# Nanobody variants against a polymerase beta nucleotidyltransferase domain

The target is a bacterial protein containing a polymerase beta nucleotidyltransferase domain. Its binding site spans helices, strands and loops, and mixes hydrophobic side chains with charged ones. Structures and changes in binding are all computed, with nothing measured experimentally.

Target sequence: MESLITKEKIQEIADKIAKAYKPKKIILFGSWAWGKPNKNSDADLFIIKDENKSQIEMMREVDRILCDRDIPVDILVYKPEQLEKRKTLGDPFILKIINSGKVLYEY

Starting nanobody: QVQLQESGGGLVQPGGSLRLSCAASGTSFRLVDVGWYRQAPGKERELVASILGKSHIYYAESVEGRFTISRDNVKNTLYLQMNSLKPEDTAMYYCRDRITDSWGQGTQVTVSS

Backbone model:
């Protein structure tokens, strides 16, 4: 039986990340946060983590934590300083995530 | 380290089309937060189009409807299809991986009659 994407399932994914990885913040964005999601819509998670690792290594770590996930998820991990640089440059999509996304976890 | 190499630039008449390619290579590589930028002589480098995550695409207003960004994660290649080219599109075009803050060397696009 195919698993259904729900906001409750998305929150469970965020809680798993929070427990295993302890990021500063997890923000839901995209259609599940501000649009009309459908069966093909990923759950879009924007994660802020202050860690002395490359961005690619951090994204791989979250992918490992979620290796048994049963819903499609799109994971982005940013360091706080990277986020500030993008905000200062006026990156319109980053600003939309910050201003209109749904905070699922905050340390 | 990601290494990026653009190609596909050239001289074209107004109204013409070009397809830019950006081949990506390196260890630990994914095209997750990528974009095309351009820089005309005497101007600052500007964002033209980008992809964030699996499906979130941005276009600058000056190119929306004329340019299409896409990628092929099997070939590790980022593309920019440029249609209805105008003289003001003349610039050096760069691809960028915004995760690693890596830039290619650029490819020249010149739109002139």
């Amino acid at each position: 039986m195919e698993s259904l994407i729900t906001k409750e399932k998305i929150q469970e994914i965020a809680d798993k990340i929070a427990k295993a990885y302890k990021p500063k913040k997890i923000i839901l964005f995209g259609s599940w946060a501000w649009g009309k999601p459908n069966k093909n819509s990923d759950a879009d998670l924007f994660i802020i983590k202050d860690e002395n690792k490359s961005q690619i290594e951090m994204m791989r770590e979250v992918d490992r934590i979620l290796c048994d996930r049963d819903i499609p998820v799109d994971i982005l991990v940013y360091k706080p300083e990277q986020l500030e640089k993008r905000k200062t440059l006026g990156d319109p999509f980053i600003l939309k995530i910050i201003n209109s996304g749904k905070v699922l976890y905050e340390y | 380290q990601v290494q990026l190499q653009e190609s596909g630039g050239g001289l074209v008449q107004p109204g013409g089309s070009l397809r830019l390619s950006c081949a990506a290579s390196g260890t630990s590589f994914r095209l997750v937060d990528v974009g095309w930028y351009r820089q005309a002589p005497g101007k600052e480098r500007e964002l033209v189009a980008s992809i964030l995550g699996k499906s979130h695409i941005y276009y600058a207003e000056s190119v929306e409807g004329r340019f299409t960004i896409s990628r092929d994660n099997v070939k590790n290649t980022l593309y920019l299809q440029m249609n209805s080219l105008k003289p003001e599109d003349t610039a050096m075009y760069y691809c960028r991986d915004r995760i690693t803050d890596s830039w290619g060397q650029g490819t020249q696009v010149t739109v002139s009659s």

Numbering runs sequentially along each chain, without an antibody scheme. Initially, the binder's CDR1 reaches target M59, R60, Y78 and R86. CDR2 covers target F29, L76, P92 and F93 beside the acidic D42, D44 and D74, while CDR3 meets target Q55, Q82, K85, R86 and D91. Every swap is in the binder, and each variant is compared with the current lead, at first the starting nanobody.

## R30I and I99L

The predicted effect of R30I with I99L is neutral, and neither is kept. In CDR1, binder position 30 trades a glancing contact with target M59 for packing against I56. In CDR3, leucine stays against target Q55 and adds Y78, but lacks the isoleucine's backbone hydrogen bond to Q82.

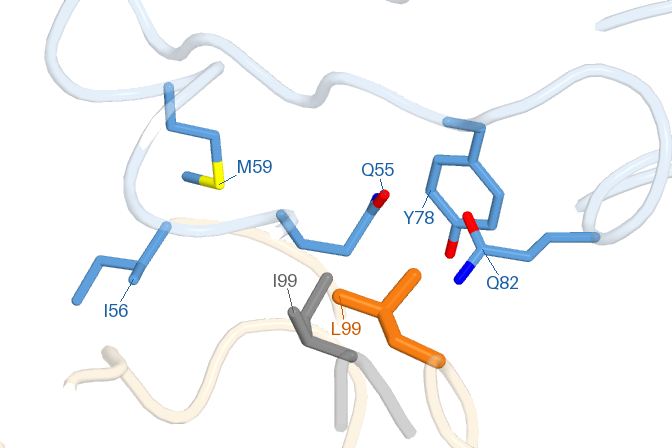
I99L near target Q55, Y78 and Q82, with the old side chain gray, the new one orange and target residues blue. Each close-up shows one of several predicted models, with close polar atoms joined by dashes; the discussion ignores those that don't recur across predictions.

## L52Y and R96W

Together, L52Y and R96W have a strongly positive predicted effect, and this variant becomes the current lead. The CDR2 tyrosine retains the leucine's contacts with target L76 and F93, extends to I94 and D91, and hydrogen-bonds to D91. In CDR3, tryptophan replaces an arginine that lay near the like-charged target K85, and rests against target R86 and L89.

Binder R98 also exchanges its salt bridge with target D91 for packing and a hydrogen bond at Y78, and binder I99 loses its backbone bond to target Q82. Fuller packing and reduced repulsion could both contribute, but their shares are unresolved.

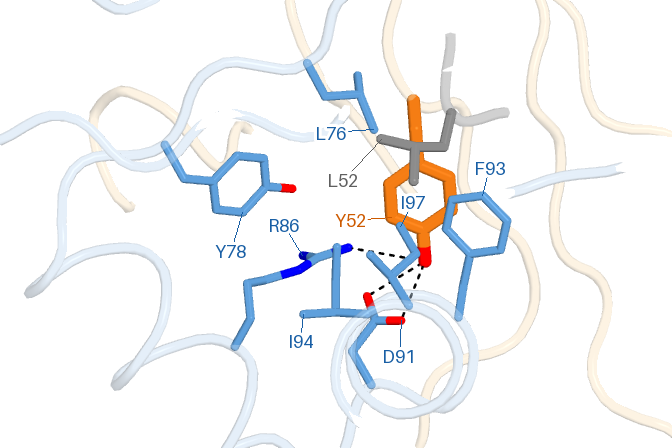
L52Y among target L76, D91, F93 and I94.

## Y52V and H56W

Pairing Y52V with H56W in CDR2 has a strongly negative predicted effect, so the current lead stands. No reliable binding arrangement emerges. Valine probably cannot span the tyrosine's contacts, while tryptophan may crowd the place where histidine meets target F29, D44 and F93. Either could be responsible.

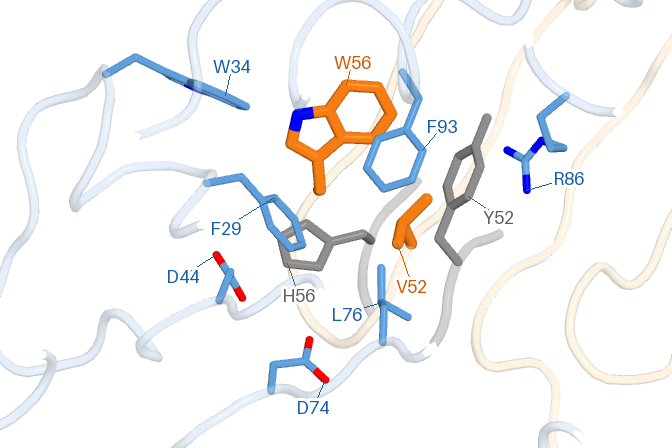
Y52V and H56W near target F29, D44, L76 and F93.

## Y52E

For Y52E alone, the predicted effect is sharply negative, and the swap is discarded. The complex cannot be modelled with confidence. Glutamate would put a negative charge beside target D91 and the hydrophobic L76, F93 and I94, a likely mismatch for a surface that accommodates leucine or tyrosine.

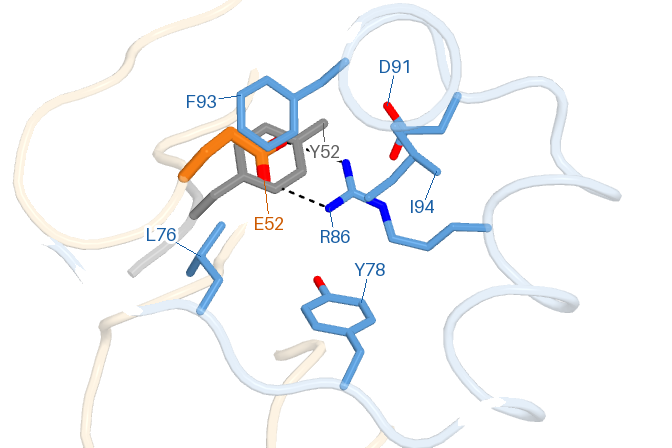
Y52E beside target L76, D91, F93 and I94.

## W96F and I99L

W96F with I99L is neutral in predicted effect and is not retained. The smaller ring keeps target R86 but loses L89, and the leucine touches target I56 as well as Q55. Binder R98 leaves target Y78 for a salt bridge with D91, and binder D101 pairs with target R86. CDR3 appears able to redistribute its contacts at little net cost.

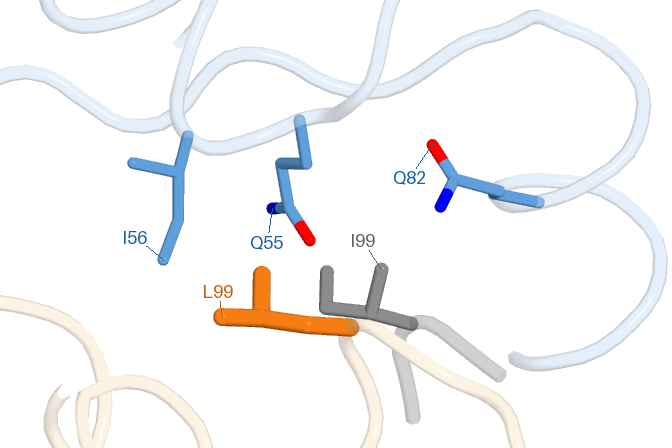
I99L with target Q55, I56 and Q82.

## K54R and W96R

K54R and W96R have a negative predicted effect, and both are dropped. In CDR2, the lysine lies against target D74 and hydrogen-bonds to the V73 backbone, though close to the positive R69. Arginine instead forms a salt bridge with target D63. Restoring arginine at binder position 96 gives up packing on target R86 and L89, and binder R98 loses target Y78. The new salt bridge apparently does not offset these losses.

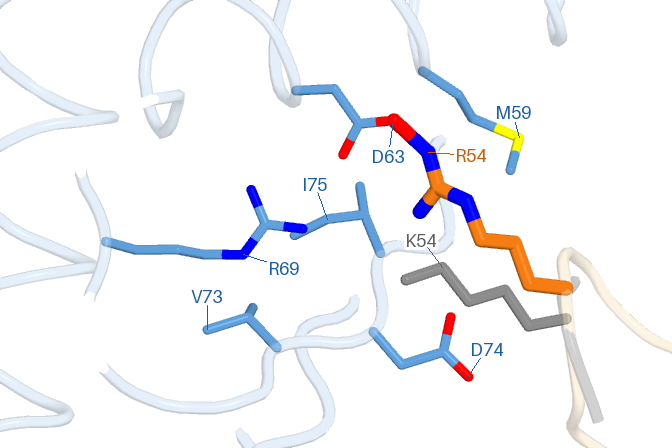
K54R near target D63, R69, V73 and D74.

## D33A and Y58F

The predicted effect of combining D33A and Y58F is strongly negative, and the current lead is unchanged. The binder no longer has a dependable placement. Binder D33 in CDR1 only grazes target L76 and Y78 in the current lead, and Y58 in CDR2 rests on target P92, as phenylalanine could in principle. These contacts do not explain so large a decline.

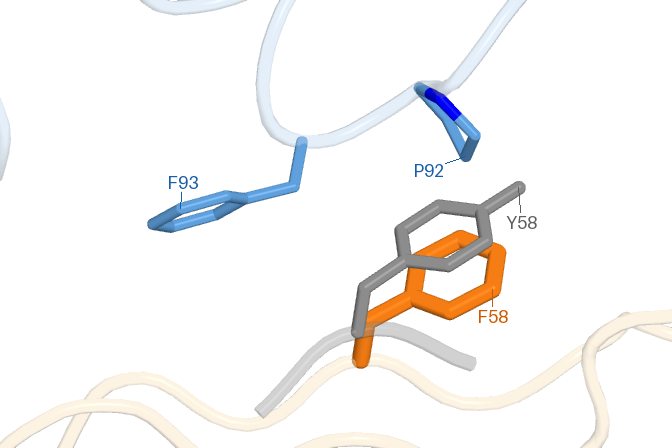
Y58F beside target P92 and F93.

## D33S and I99L

With D33S and I99L, the predicted effect is again strongly negative, and neither carries forward. The model finds no convincing complex. Leucine replaces an isoleucine lying against target Q55, but has already appeared in two neutral variants. Suspicion therefore falls on losing binder D33, despite its light contacts.

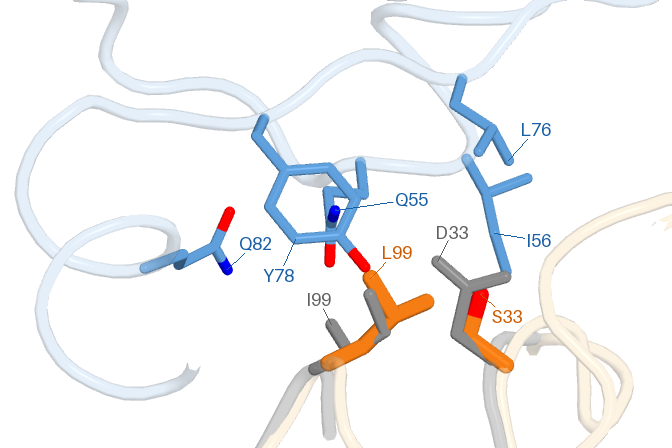
I99L and D33S near target Q55, L76 and Y78, with the variant overlaid on the earlier design's pose.

## H56R

H56R produces a large negative predicted effect and is set aside. The binding geometry becomes uncertain. Histidine sits against target F29, D44 and F93 and hydrogen-bonds to D44. Although arginine could complement that acid, its long, charged side chain probably fits poorly against the two aromatic rings.

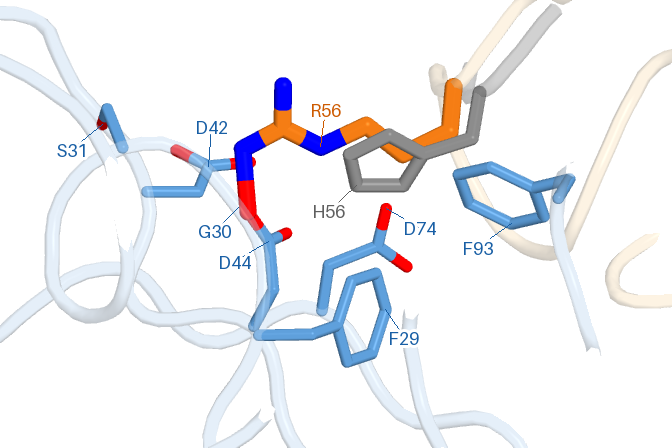
H56R among target F29, D42, D44 and F93.

## H56F

The predicted effect of H56F is neutral, so histidine stays. Phenylalanine keeps all three target neighbors and adds D74 and L76, but cannot hydrogen-bond to D44. Binder S55 gains a hydrogen bond to target D74, while binder K54 loses its V73 and D74 contacts. Alongside the arginine result, this suggests that a compact ring matters more here than the bond to D44.

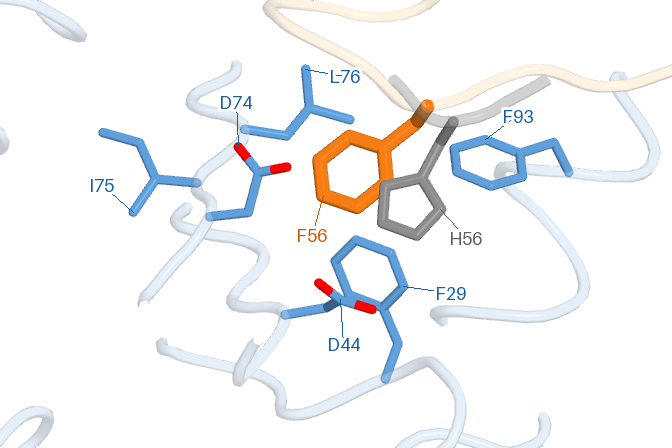
H56F among target F29, D44, D74, L76 and F93.

## S28T and Y58R

S28T plus Y58R gives a strongly negative predicted effect, and the pair is rejected. No trustworthy interface is modelled. Binder S28 in CDR1 merely brushes target I56, whereas Y58 lies against target P92. Losing a favorable ring-to-proline contact is a plausible cause, although the threonine cannot be excluded.

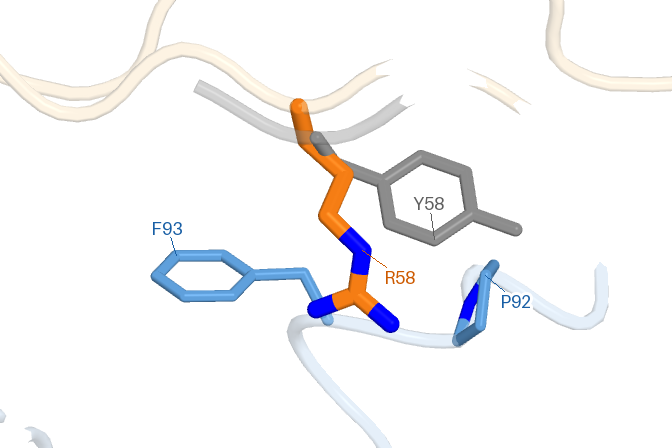
Y58R next to target P92 and F93.

## D33Q and I99L

For D33Q with I99L, the predicted effect is heavily negative, leaving the current lead in place. Again the binder cannot be placed reliably. Glutamine is polar but longer than aspartate and uncharged. Given the earlier tolerance of leucine, the result hints that polarity alone is insufficient near target L76 and Y78.

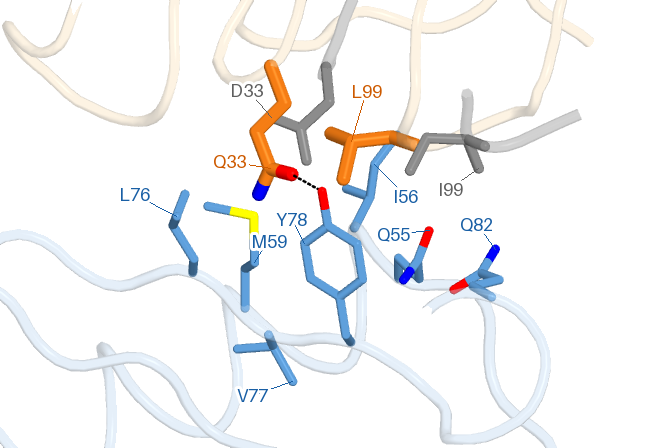
I99L and D33Q near target Q55, L76, Y78 and Q82.

## R98L

R98L has a positive predicted effect, and the variant takes over as the current lead. The CDR3 arginine hydrogen-bonds to target Y78 and lies against it, but is also near the positive target R86. Leucine removes that charge and nestles against target Q55, Y78 and Q82. Binder D33 now packs against target Y78, and binder Y37, in the framework, hydrogen-bonds to target R86. Less repulsion and better packing probably outweigh the lost hydrogen bond.

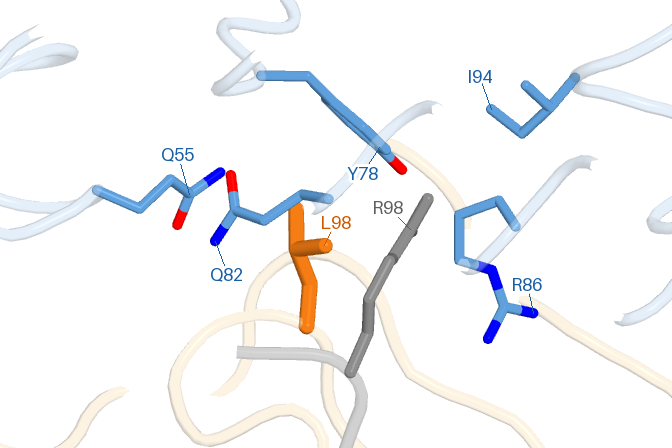
R98L among target Q55, Y78, Q82 and R86.

## S28K and D33S

A strongly negative predicted effect follows S28K with D33S, and neither is adopted. The modelled complex is unreliable. In the current lead, binder D33 both touches and hydrogen-bonds to target Y78, which the shorter serine may not reach. The lysine adds charge near the hydrophobic target I56 and could also contribute.

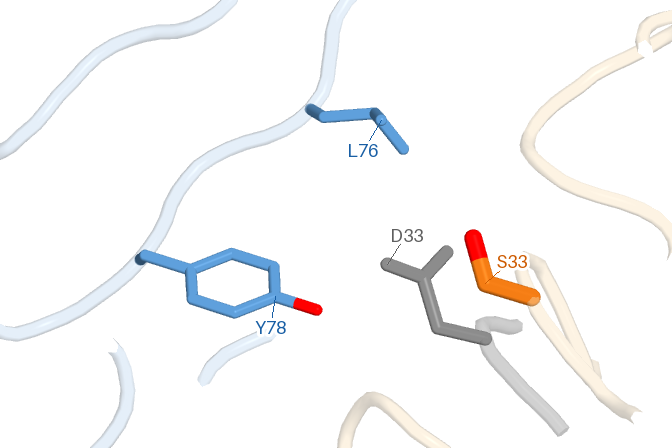
D33S with target L76 and Y78.

## S55R

S55R in CDR2 is neutral in its predicted effect, and serine remains. Where serine skims target D74, arginine lies against it and forms a salt bridge with D42. Binder H56 gains a hydrogen bond to target D74, but binder K54 loses its contacts with V73 and D74. The gains and losses along this acidic edge seem to cancel.

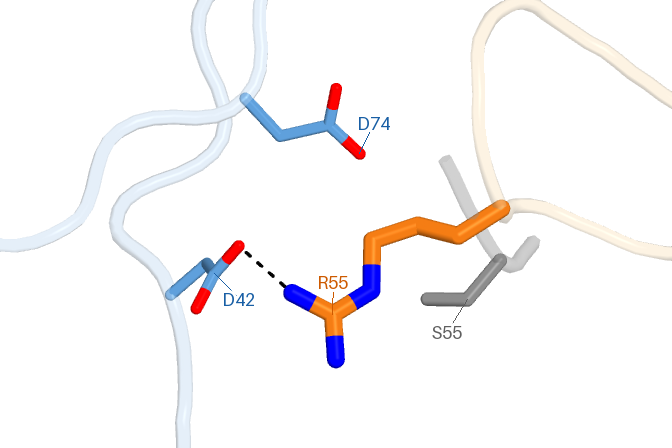
S55R beside target D42 and D74.

## D33N and L98M

When D33N accompanies L98M, the predicted effect is strongly negative, so the current lead is retained. No well-defined complex results. Asparagine is close to aspartate in shape but lacks its charge, possibly weakening the hydrogen bond to target Y78. The more flexible methionine may also disturb packing against target Q55, Y78 and Q82.

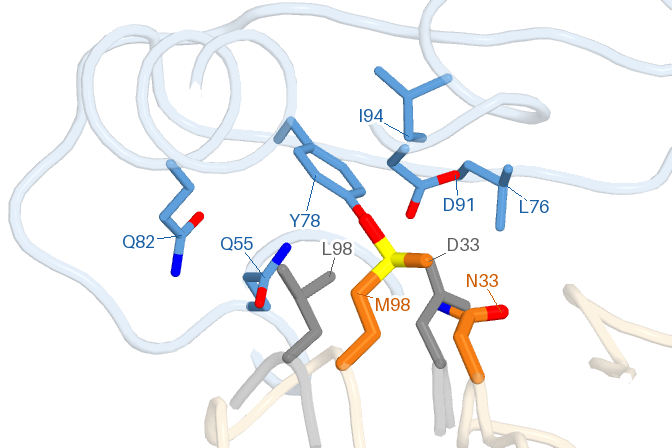
L98M and D33N near target Q55, L76, Y78 and Q82.

## G53A

The predicted effect of G53A in CDR2 is strongly negative, and glycine is kept. Both residues make only light contact with target D74 and L76, and alanine also brushes I75. Binder K54 loses its hydrogen bond to the target V73 backbone, but neutral variants lose that too. The contacts therefore explain little, and the loop may need glycine's backbone freedom or small size.

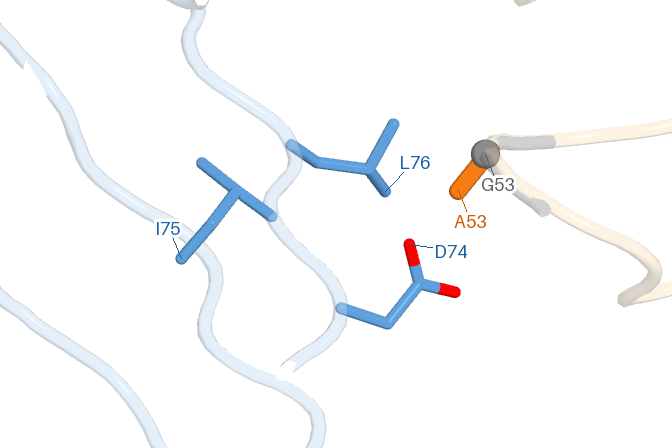
G53A next to target D74, I75 and L76.

## V34A and I99Y

V34A and I99Y yield a positive predicted effect, making this variant the current lead. At binder position 99, packing against target I56 gives way to a hydrogen bond with the Q55 backbone. Neither residue at position 34 contacts the target consistently, so any influence there is probably indirect. Binder V32 gains packing on target Q55, binder L98 reaches target R86, and the binder T100 backbone hydrogen-bonds to target K85. The gain cannot be assigned to either swap alone.

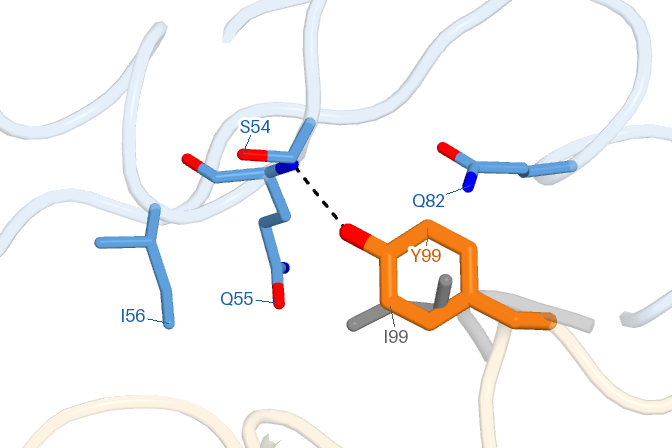
I99Y near target S54, Q55, I56 and Q82, with the old binder overlaid on the new pose.

## The resulting design

The best design overall carries V34A, L52Y, R96W, R98L and I99Y. Its predicted binding is far better than that of the starting nanobody, and its interface is modelled with confidence.

Final nanobody: QVQLQESGGGLVQPGGSLRLSCAASGTSFRLVDAGWYRQAPGKERELVASIYGKSHIYYAESVEGRFTISRDNVKNTLYLQMNSLKPEDTAMYYCWDLYTDSWGQGTQVTVSS

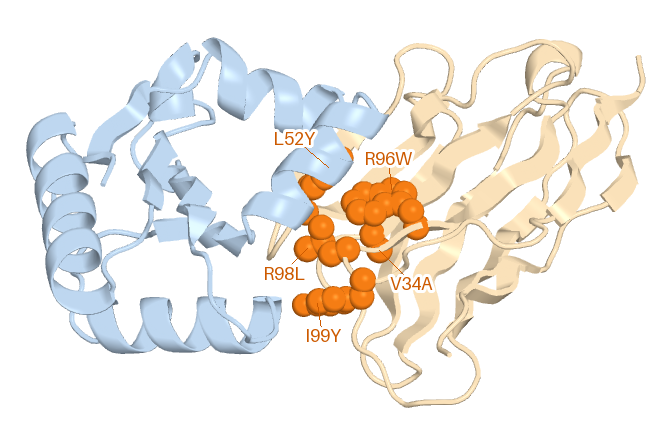
The whole final complex, with the target pale blue, the binder pale orange and side chains that differ from the start as orange spheres.

## What the predictions favor

In CDR2, the predictions favor rings against the target's hydrophobic patch. Binder Y52 covers target L76, F93 and I94 while bonding to D91, histidine or phenylalanine at 56 meets target F29 and F93, and Y58 rests on target P92. Glycine is preferred at 53.

In CDR3, they favor uncharged bulk near target K85 and R86, with an aromatic residue at binder position 96 and leucine at 98. Binder Y99 and T100 add hydrogen bonds, and D101 pairs with target K85. In CDR1, binder V32 covers target Q55, I56 and M59, and D33 bonds to target Q55 and Y78. Every variant lacking that aspartate is predicted to fare far worse, although each also carries a second swap.

The changes to avoid are glutamate at binder position 52, alanine at 53, arginine at 56 or 98, and probably arginine at 96 or any replacement of D33 or Y58. New salt bridges to target D42 or D63 come with no net predicted gain.